# Binder mutations against a cytochrome b5 heme-binding domain protein

The starting design was a 75-residue helical minibinder, set against a cytochrome b5 heme-binding domain-containing protein from leotiomyceta.

Target sequence: MDYVEQRMAEQAARYTPRTLLPFDGRDGRQVYLAVRGRVFDVSSGRNFYGPGGPYENFAGRDASRGLACGSFDEDMLTKDLDGPLDTLADLGPDELEALQGWEERFSEKYDVVGRLVAVADFDAAAADSKSE

Starting design: SFLDDMLATLLKKIEAIRDKDPKKYEKAMAKLGTLKRMVNFYQQGGFDDNVPVSPEELMQAMMKQAQSILEDVNQ

Co-folded model of the target and the binder:
């Protein structure tokens, strides 16, 4: 599969905050999390990211803000799973540099299995496809 | 151990606000739950190539979490 075909397949696998949520490592499920719009399969690190692990709060979630700020507060997680994605527009240079470092670590260790999109963008794309 | 003593101290401080500020109590207890998972993982030494942080980085995260709890209960 060439690079273009691989990129198209990755774009076709889309998650919203709500459809990402079940990938939390419970009941034998994979552990997924999103960093800056990319959904990573972190199941090989289940002891850390899955149930009972230190980063359990990020399982099935957009981890971008928490990783950027070094915080595991529930306030770092998307509150409205059907609303817009966290823009991170308020983050300063130090937080963005930290987030970039995390994204690089994740890209080196874990497979990307899709993209995180807002429900509005997911529904709009689906409606366009059906109209065609 | 210091980490066990830290958890016990934080729990006492959180319990002291339970009746006074139940909403802040619930938030601080959730943060303590996360901190306990961090301490447990650190003490069991499960660090391998699939763990994205060093022991030193996890210790720093634990201290930051503990400070966040103290800020909540001391307001």
């Amino acid at each position: 599969m060439d690079y273009v075909e691989q990129r198209m397949a990755e774009q076709a696998a889309r998650y919203t905050p709500r459809t990402l949520l079940p990938f939390d490592g419970r009941d034998g499920r994979q552990v997924y999390l999103a960093v800056r719009g990319r959904v990573f399969d972190v199941s090989s690190g289940r002891n850390f990211y899955g149930p009972g692990g230190p980063y359990e709060n990020f399982a099935g979630r957009d981890a971008s803000r928490g990783l950027a700020c070094g915080s595991f507060d529930e306030d770092m997680l998307t509150k409205d799973l059907d609303g817009p994605l966290d823009t991170l527009a308020d983050l300063g240079p130090d937080e963005l540099e930290a987030l970039q470092g995390w994204e690089e670590r994740f890209s080196e260790k874990y497979d990307v299995v899709g993209r995180l999109v807002a429900v509005a963008d997911f529904d709009a794309a689906a409606a366009d496809s059906k109209s065609e | 151990s210091f980490l066990d003593d830290m958890l016990a101290t934080l729990l006492k401080k959180i319990e002291a606000i339970r009746d006074k500020d139940p909403k802040k109590y619930e938030k601080a207890m959730a943060k303590l739950g996360t901190l306990k998972r961090m301490v447990n993982f650190y003490q069991q030494g499960g660090f391998d190539d699939n763990v994205p942080v060093s022991p030193e980085e996890l210790m720093q995260a634990m201290m930051k979490q503990a400070q966040s709890i103290l800020e909540d209960v001391n307001q």

All structures and effects on binding were computed, not measured.

The binder's second helix lay across target Phe48, Pro54 and Phe72, with basic side chains reaching target Glu56, Asp73 and Asp75. The following loop, binder residues 49 to 53, met target Phe48, Trp102, Arg105 and their neighbours. The third helix contacted target Arg105, Cys69 and Gly70. Each mutant was compared with the parent sequence, the best design up to that point.

## Leu32 to Tyr

Leu32 to Tyr left computed binding about level, and was not kept. Neither side chain at this second-helix position made steady contact with the target.

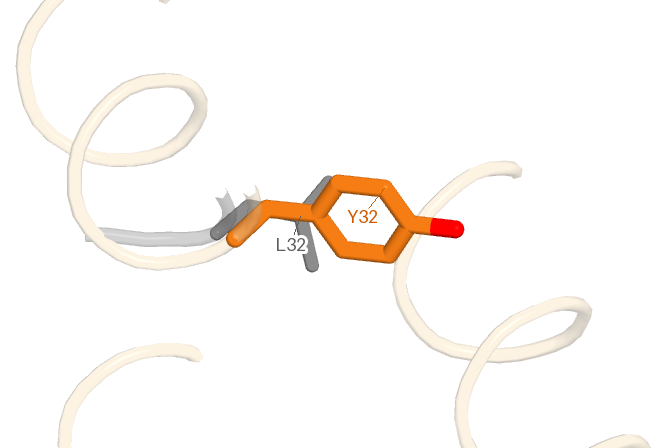
Leu32 to Tyr, with the old side chain gray and the new one orange; target residues, blue in close-ups, are too distant to appear. Dashes in these pictures mark polar contacts in a single prediction; only those that persist from model to model count as bonds in the text.

## Arg37 to Tyr and Phe41 to Trp

With Arg37 to Tyr and Phe41 to Trp, computed binding went down sharply, and the mutant could not be placed reliably. Arg37 had formed a salt bridge with target Glu56 and hydrogen bonds to target Asn57 and the Gly53 backbone. Phe41 had rested against target Asn47, Phe48 and Pro54. Lost charge, added bulk or both could have been responsible.

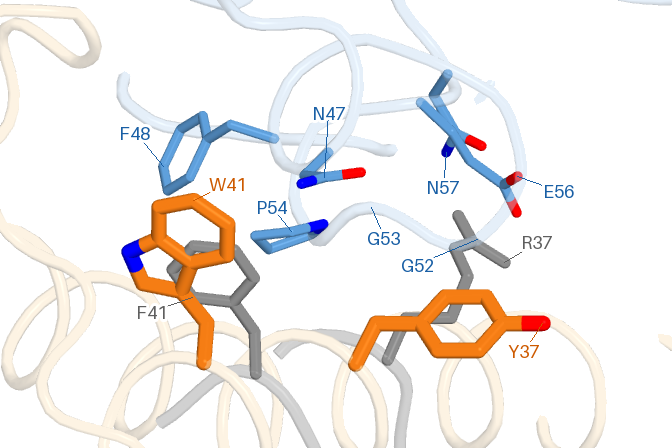
Arg37 to Tyr and Phe41 to Trp, with target Asn47, Phe48, Pro54, Glu56 and Asn57.

## Phe41 to Ile and Ser68 to Val

The mutant carrying Phe41 to Ile and Ser68 to Val was expected to be a far weaker binder. Its position on the target was uncertain. Ser68, in the third helix, had only grazed target Asp73, so loss of the flat ring at 41 seemed the likelier cause, though it was not isolated.

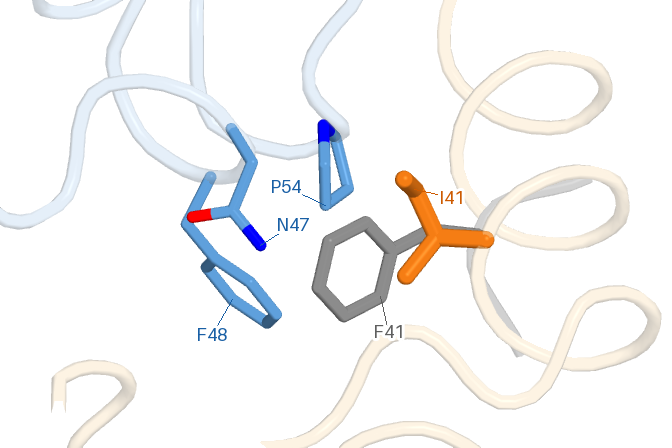
Phe41 to Ile, with target Asn47, Phe48 and Pro54.

## Met38 to Lys

Met38 to Lys alone sent computed binding steeply down, leaving no dependable binding arrangement. Methionine had lain against target Pro54 and Phe72, and this nonpolar patch probably could not accommodate a charged group.

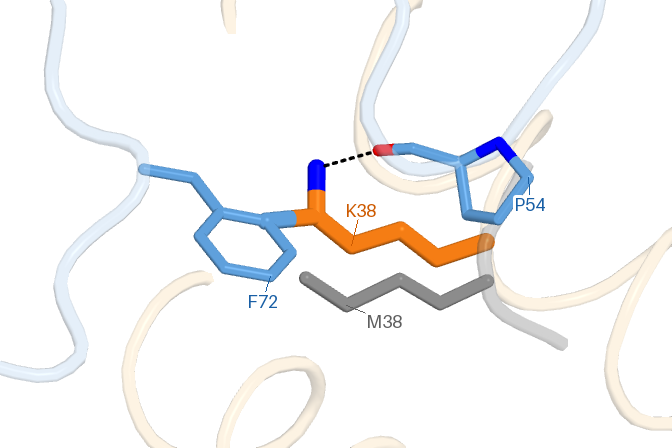
Met38 to Lys, with target Pro54 and Phe72.

## Lys27 to Tyr and Lys64 to Tyr

Computed binding went down with Lys27 to Tyr and Lys64 to Tyr. Tyr27 only brushed target Asp75, where lysine had made a salt bridge. Tyr64 still touched target Gly70 but lacked the hydrogen bond to the target's Cys69 backbone. Either polar loss could have mattered.

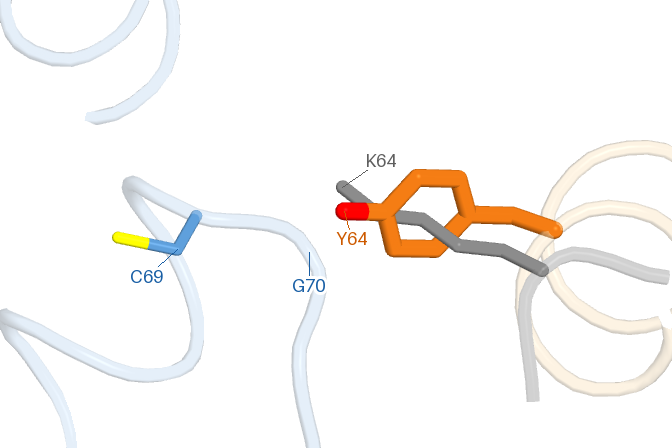
Lys64 to Tyr, with target Cys69 and Gly70.

## Lys31 to Met and Phe41 to Leu

Together, Lys31 to Met and Phe41 to Leu gave what was expected to be a much weaker binder, with no trustworthy placement. Methionine could not reproduce Lys31's salt bridge to target Asp73, and leucine may have covered target Phe48 and Pro54 less well than a ring. The two effects could not be separated.

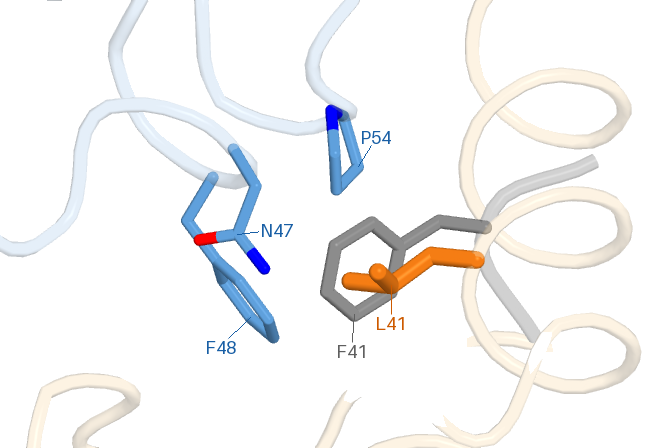
Phe41 to Leu, with target Asn47, Phe48 and Pro54.

## Gln65 to Lys

Gln65 to Lys lowered computed binding. The third-helix glutamine had scarcely reached target Phe72, whereas lysine formed a salt bridge with target Asp73. Binder Lys31 lost its own bridge to that aspartate, suggesting that the lysines competed. A new hydrogen bond from binder Asn50 to the target's Ser44 backbone did not compensate.

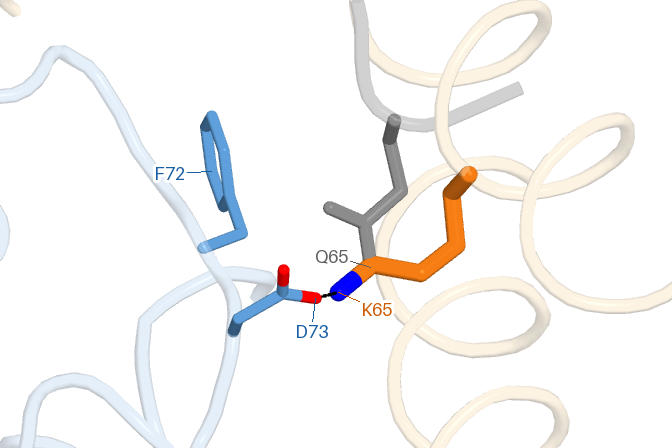
Gln65 to Lys, with target Phe72 and Asp73.

## Pro52 to Leu and Leu70 to Ile

Computed binding went up with Pro52 to Leu and Leu70 to Ile, and this mutant became the parent sequence. The loop proline had touched target Phe48, Tyr49 and Trp102. Leucine instead lay against target Arg105, Phe106, Lys109 and Tyr110, keeping the backbone hydrogen bond to Arg105. Binder Val53 gained target Tyr55, while binder Thr34 lost target Phe72. Binder position 70 made no steady contact, so loop repacking was the likelier, but unproven, explanation.

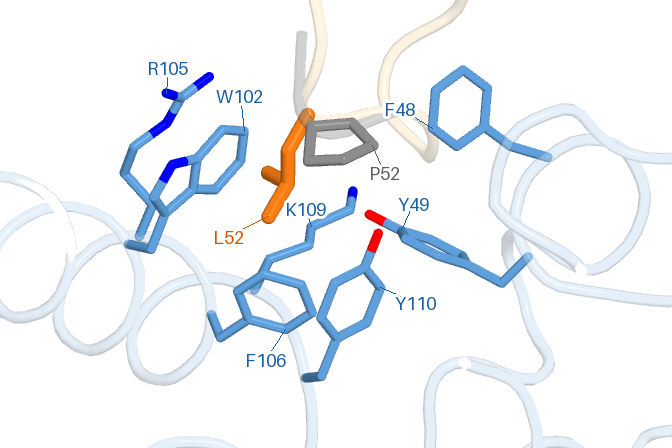
Pro52 to Leu, with target Phe48, Tyr49, Trp102, Arg105, Phe106, Lys109 and Tyr110.

## Lys12 to Glu

Lys12 to Glu made little difference to computed binding and was set aside. This first-helix charge reversal lay away from the interface, although binder Ala61 lost a contact with target Phe72.

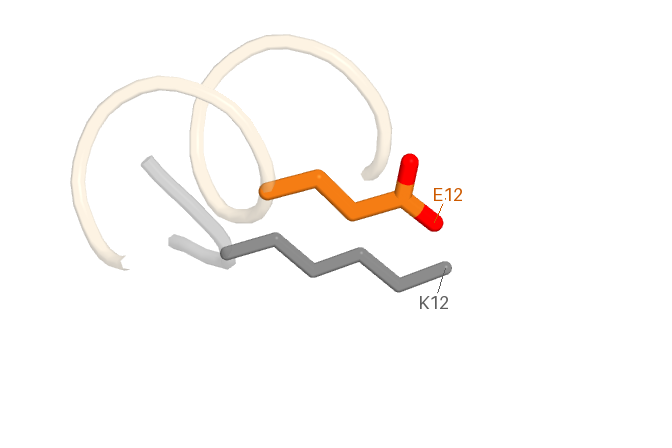
Lys12 to Glu, with no target residue near enough to draw.

## Phe2 to Tyr

The Phe2 to Tyr mutant was expected to be a stronger binder and was carried forward. Neither first-helix residue steadily touched the target. Target Phe72 regained binder Thr34 and lost binder Ala61, an exchange that did not clearly explain the gain.

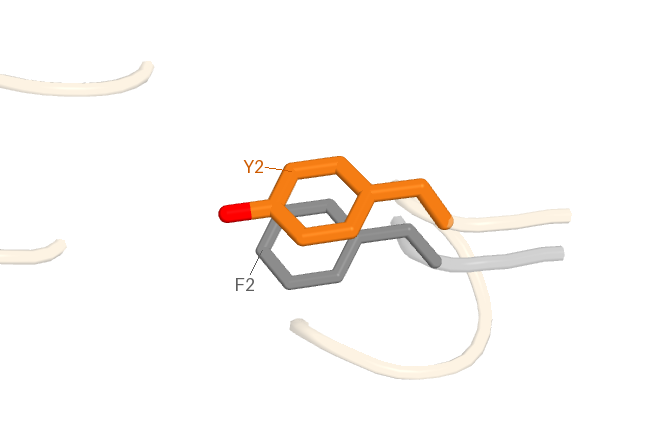
Phe2 to Tyr, with no target residue in range.

## Val51 to Ala and Leu52 to Phe

Val51 to Ala with Leu52 to Phe brought computed binding down. Ala51 still touched target Phe48, Phe52 kept leucine's partners, and binder Asn50 even gained contacts with target Ser44 and Lys109. The contacts therefore gave no explanation; alanine may have been too small, or the ring too bulky.

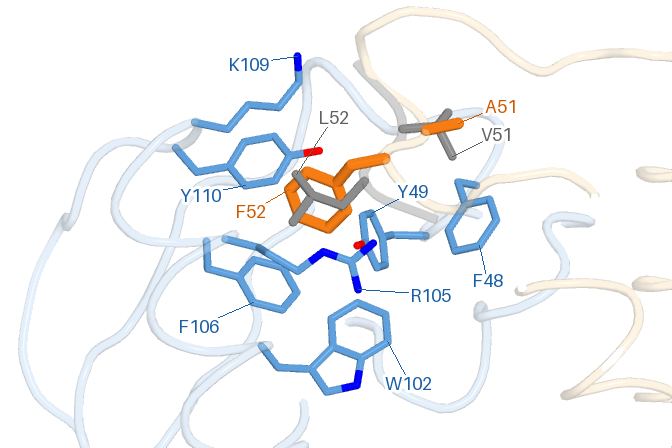
Val51 to Ala and Leu52 to Phe, with target Phe48, Arg105, Phe106, Lys109 and Tyr110.

## Leu52 to Glu and Val53 to Ala

A far weaker binder was expected from Leu52 to Glu and Val53 to Ala. Glutamate gained a salt bridge to target Lys109, hydrogen bonds to target Tyr49 and Tyr110, and contact with target Trp102, but lost target Phe106. Ala53 no longer reached target Tyr55, and binder Phe41 lost target Asn47. The new polar bonds may not have repaid the cost of lost packing and of drawing a charge out of water.

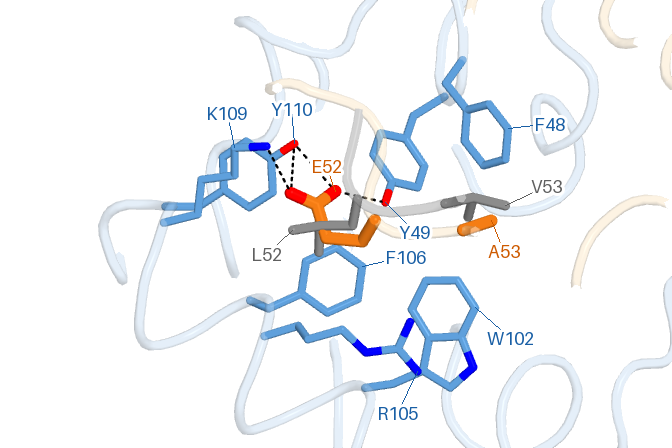
Leu52 to Glu and Val53 to Ala, with target Phe48, Tyr49, Trp102, Phe106, Lys109 and Tyr110.

## Leu11 to Lys and Leu52 to Ile

Leu11 to Lys and Leu52 to Ile raised computed binding, and both entered the parent sequence. Position 11, in the first helix, stayed clear of the target. Ile52 retained leucine's contacts and added target Trp102, while binder Leu58 gained target Pro54. Isoleucine's branch near the backbone may have suited this aromatic-lined site.

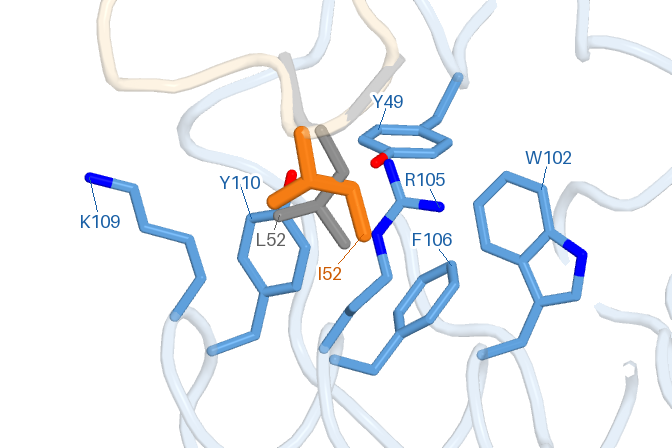
Leu52 to Ile, with target Trp102, Arg105, Phe106, Lys109 and Tyr110.

## Met38 to Lys and Leu58 to Ile

Computed binding went far down with Met38 to Lys and Leu58 to Ile, and no convincing complex emerged. Leu58, in the third helix, had touched target Phe48 and Pro54. Since Lys38 alone had already been disruptive, the mutant revealed little about Ile58.

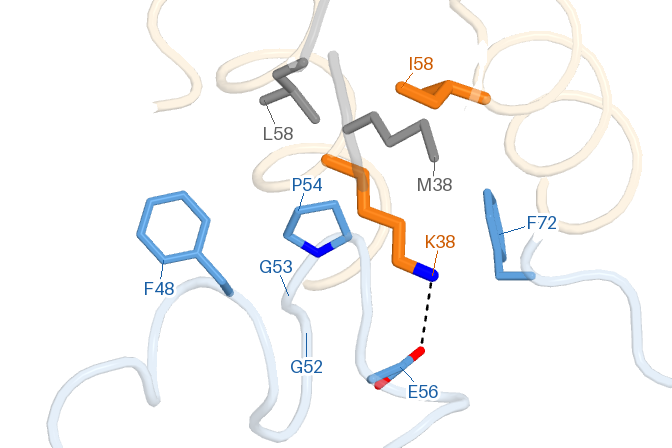
Met38 to Lys and Leu58 to Ile, with target Phe48, Pro54 and Phe72.

## Ile52 to Leu

Reverting Ile52 to Leu gave a mutant expected to be a weaker binder. Contact with target Trp102 disappeared while the other partners remained. This isolated isoleucine's advantage over leucine, plausibly from touching target Trp102 and Phe106 together, which no other residue tried here did.

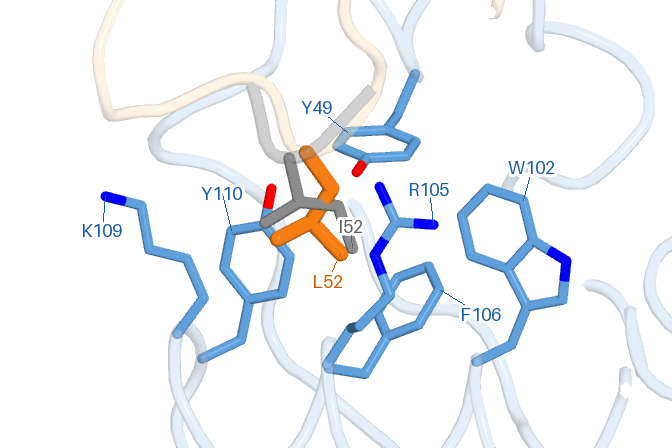
Ile52 to Leu, with target Trp102, Arg105, Phe106, Lys109 and Tyr110.

## Glu57 to Asp

Glu57 to Asp took computed binding down by a large margin. The third-helix salt bridge to target Arg105 survived. Binder Leu58 lost target Pro54, while binder Lys31 and Ala61 gained contact with target Asp73 and Phe72, respectively. The shorter side chain may have shifted the helix, but the contacts hardly explained so large a drop.

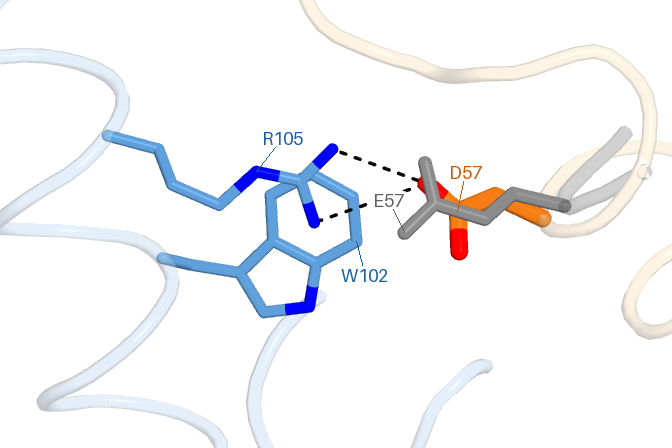
Glu57 to Asp, with target Trp102 and Arg105.

## Lys31 to Arg and Ala61 to Gln

With Lys31 to Arg and Ala61 to Gln, computed binding went up, and both were kept. Lys31 had by then only skimmed target Asp73, and arginine restored the salt bridge. Ala61 had no steady partner, whereas glutamine lay against target Tyr55 and hydrogen-bonded to it. Binder Thr34 lost its hydrogen bond to target Asn57. Longer reach could have helped at either mutated position.

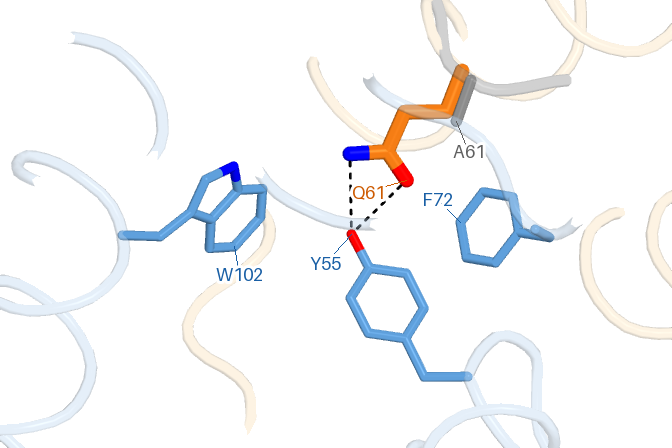
Ala61 to Gln, with target Tyr55, Phe72 and Trp102.

## The resulting design

That last mutant was the best overall, expected to be a far stronger binder than the starting design, with a confidently predicted interface. It carried Phe2 to Tyr, Leu11 to Lys, Lys31 to Arg, Pro52 to Ile, Ala61 to Gln and Leu70 to Ile.

Final sequence: SYLDDMLATLKKKIEAIRDKDPKKYEKAMARLGTLKRMVNFYQQGGFDDNVIVSPEELMQQMMKQAQSIIEDVNQ

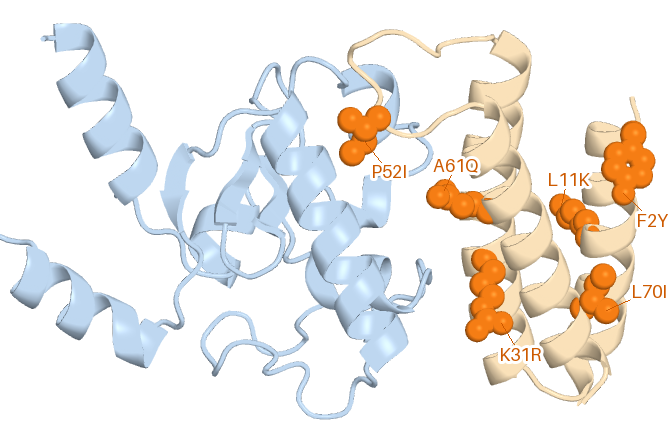
The final complex, with the target pale blue, the binder pale orange and side chains differing from the start as orange spheres.

## What this target wants

The predictions favored nonpolar cover over target Phe48, Pro54 and Phe72, supplied by binder Met38 and Phe41. In the loop, they favored binder Ile52 against target Trp102, Phe106 and Tyr110, flanked by binder Val51 and Val53 on target Phe48.

Around this core, they favored long polar side chains: binder Arg37 for target Glu56, binder Glu57 for target Arg105, binder Arg31 for target Asp73, binder Gln61 for target Tyr55, and binder Lys64 for the target backbone at Cys69 and Gly70. Of these, only Glu57 was tested alone.

On the binder, the clearest mutations to avoid were lysine at 38, aspartate at 57 and lysine at 65 alongside Lys31. Replacing Phe41, shrinking the loop valines, or putting a ring or charge at 52 also lowered predicted binding, though always in combination with another mutation. The predictions did not favor adding a salt bridge where it displaced an existing one or came with a loss of nonpolar packing.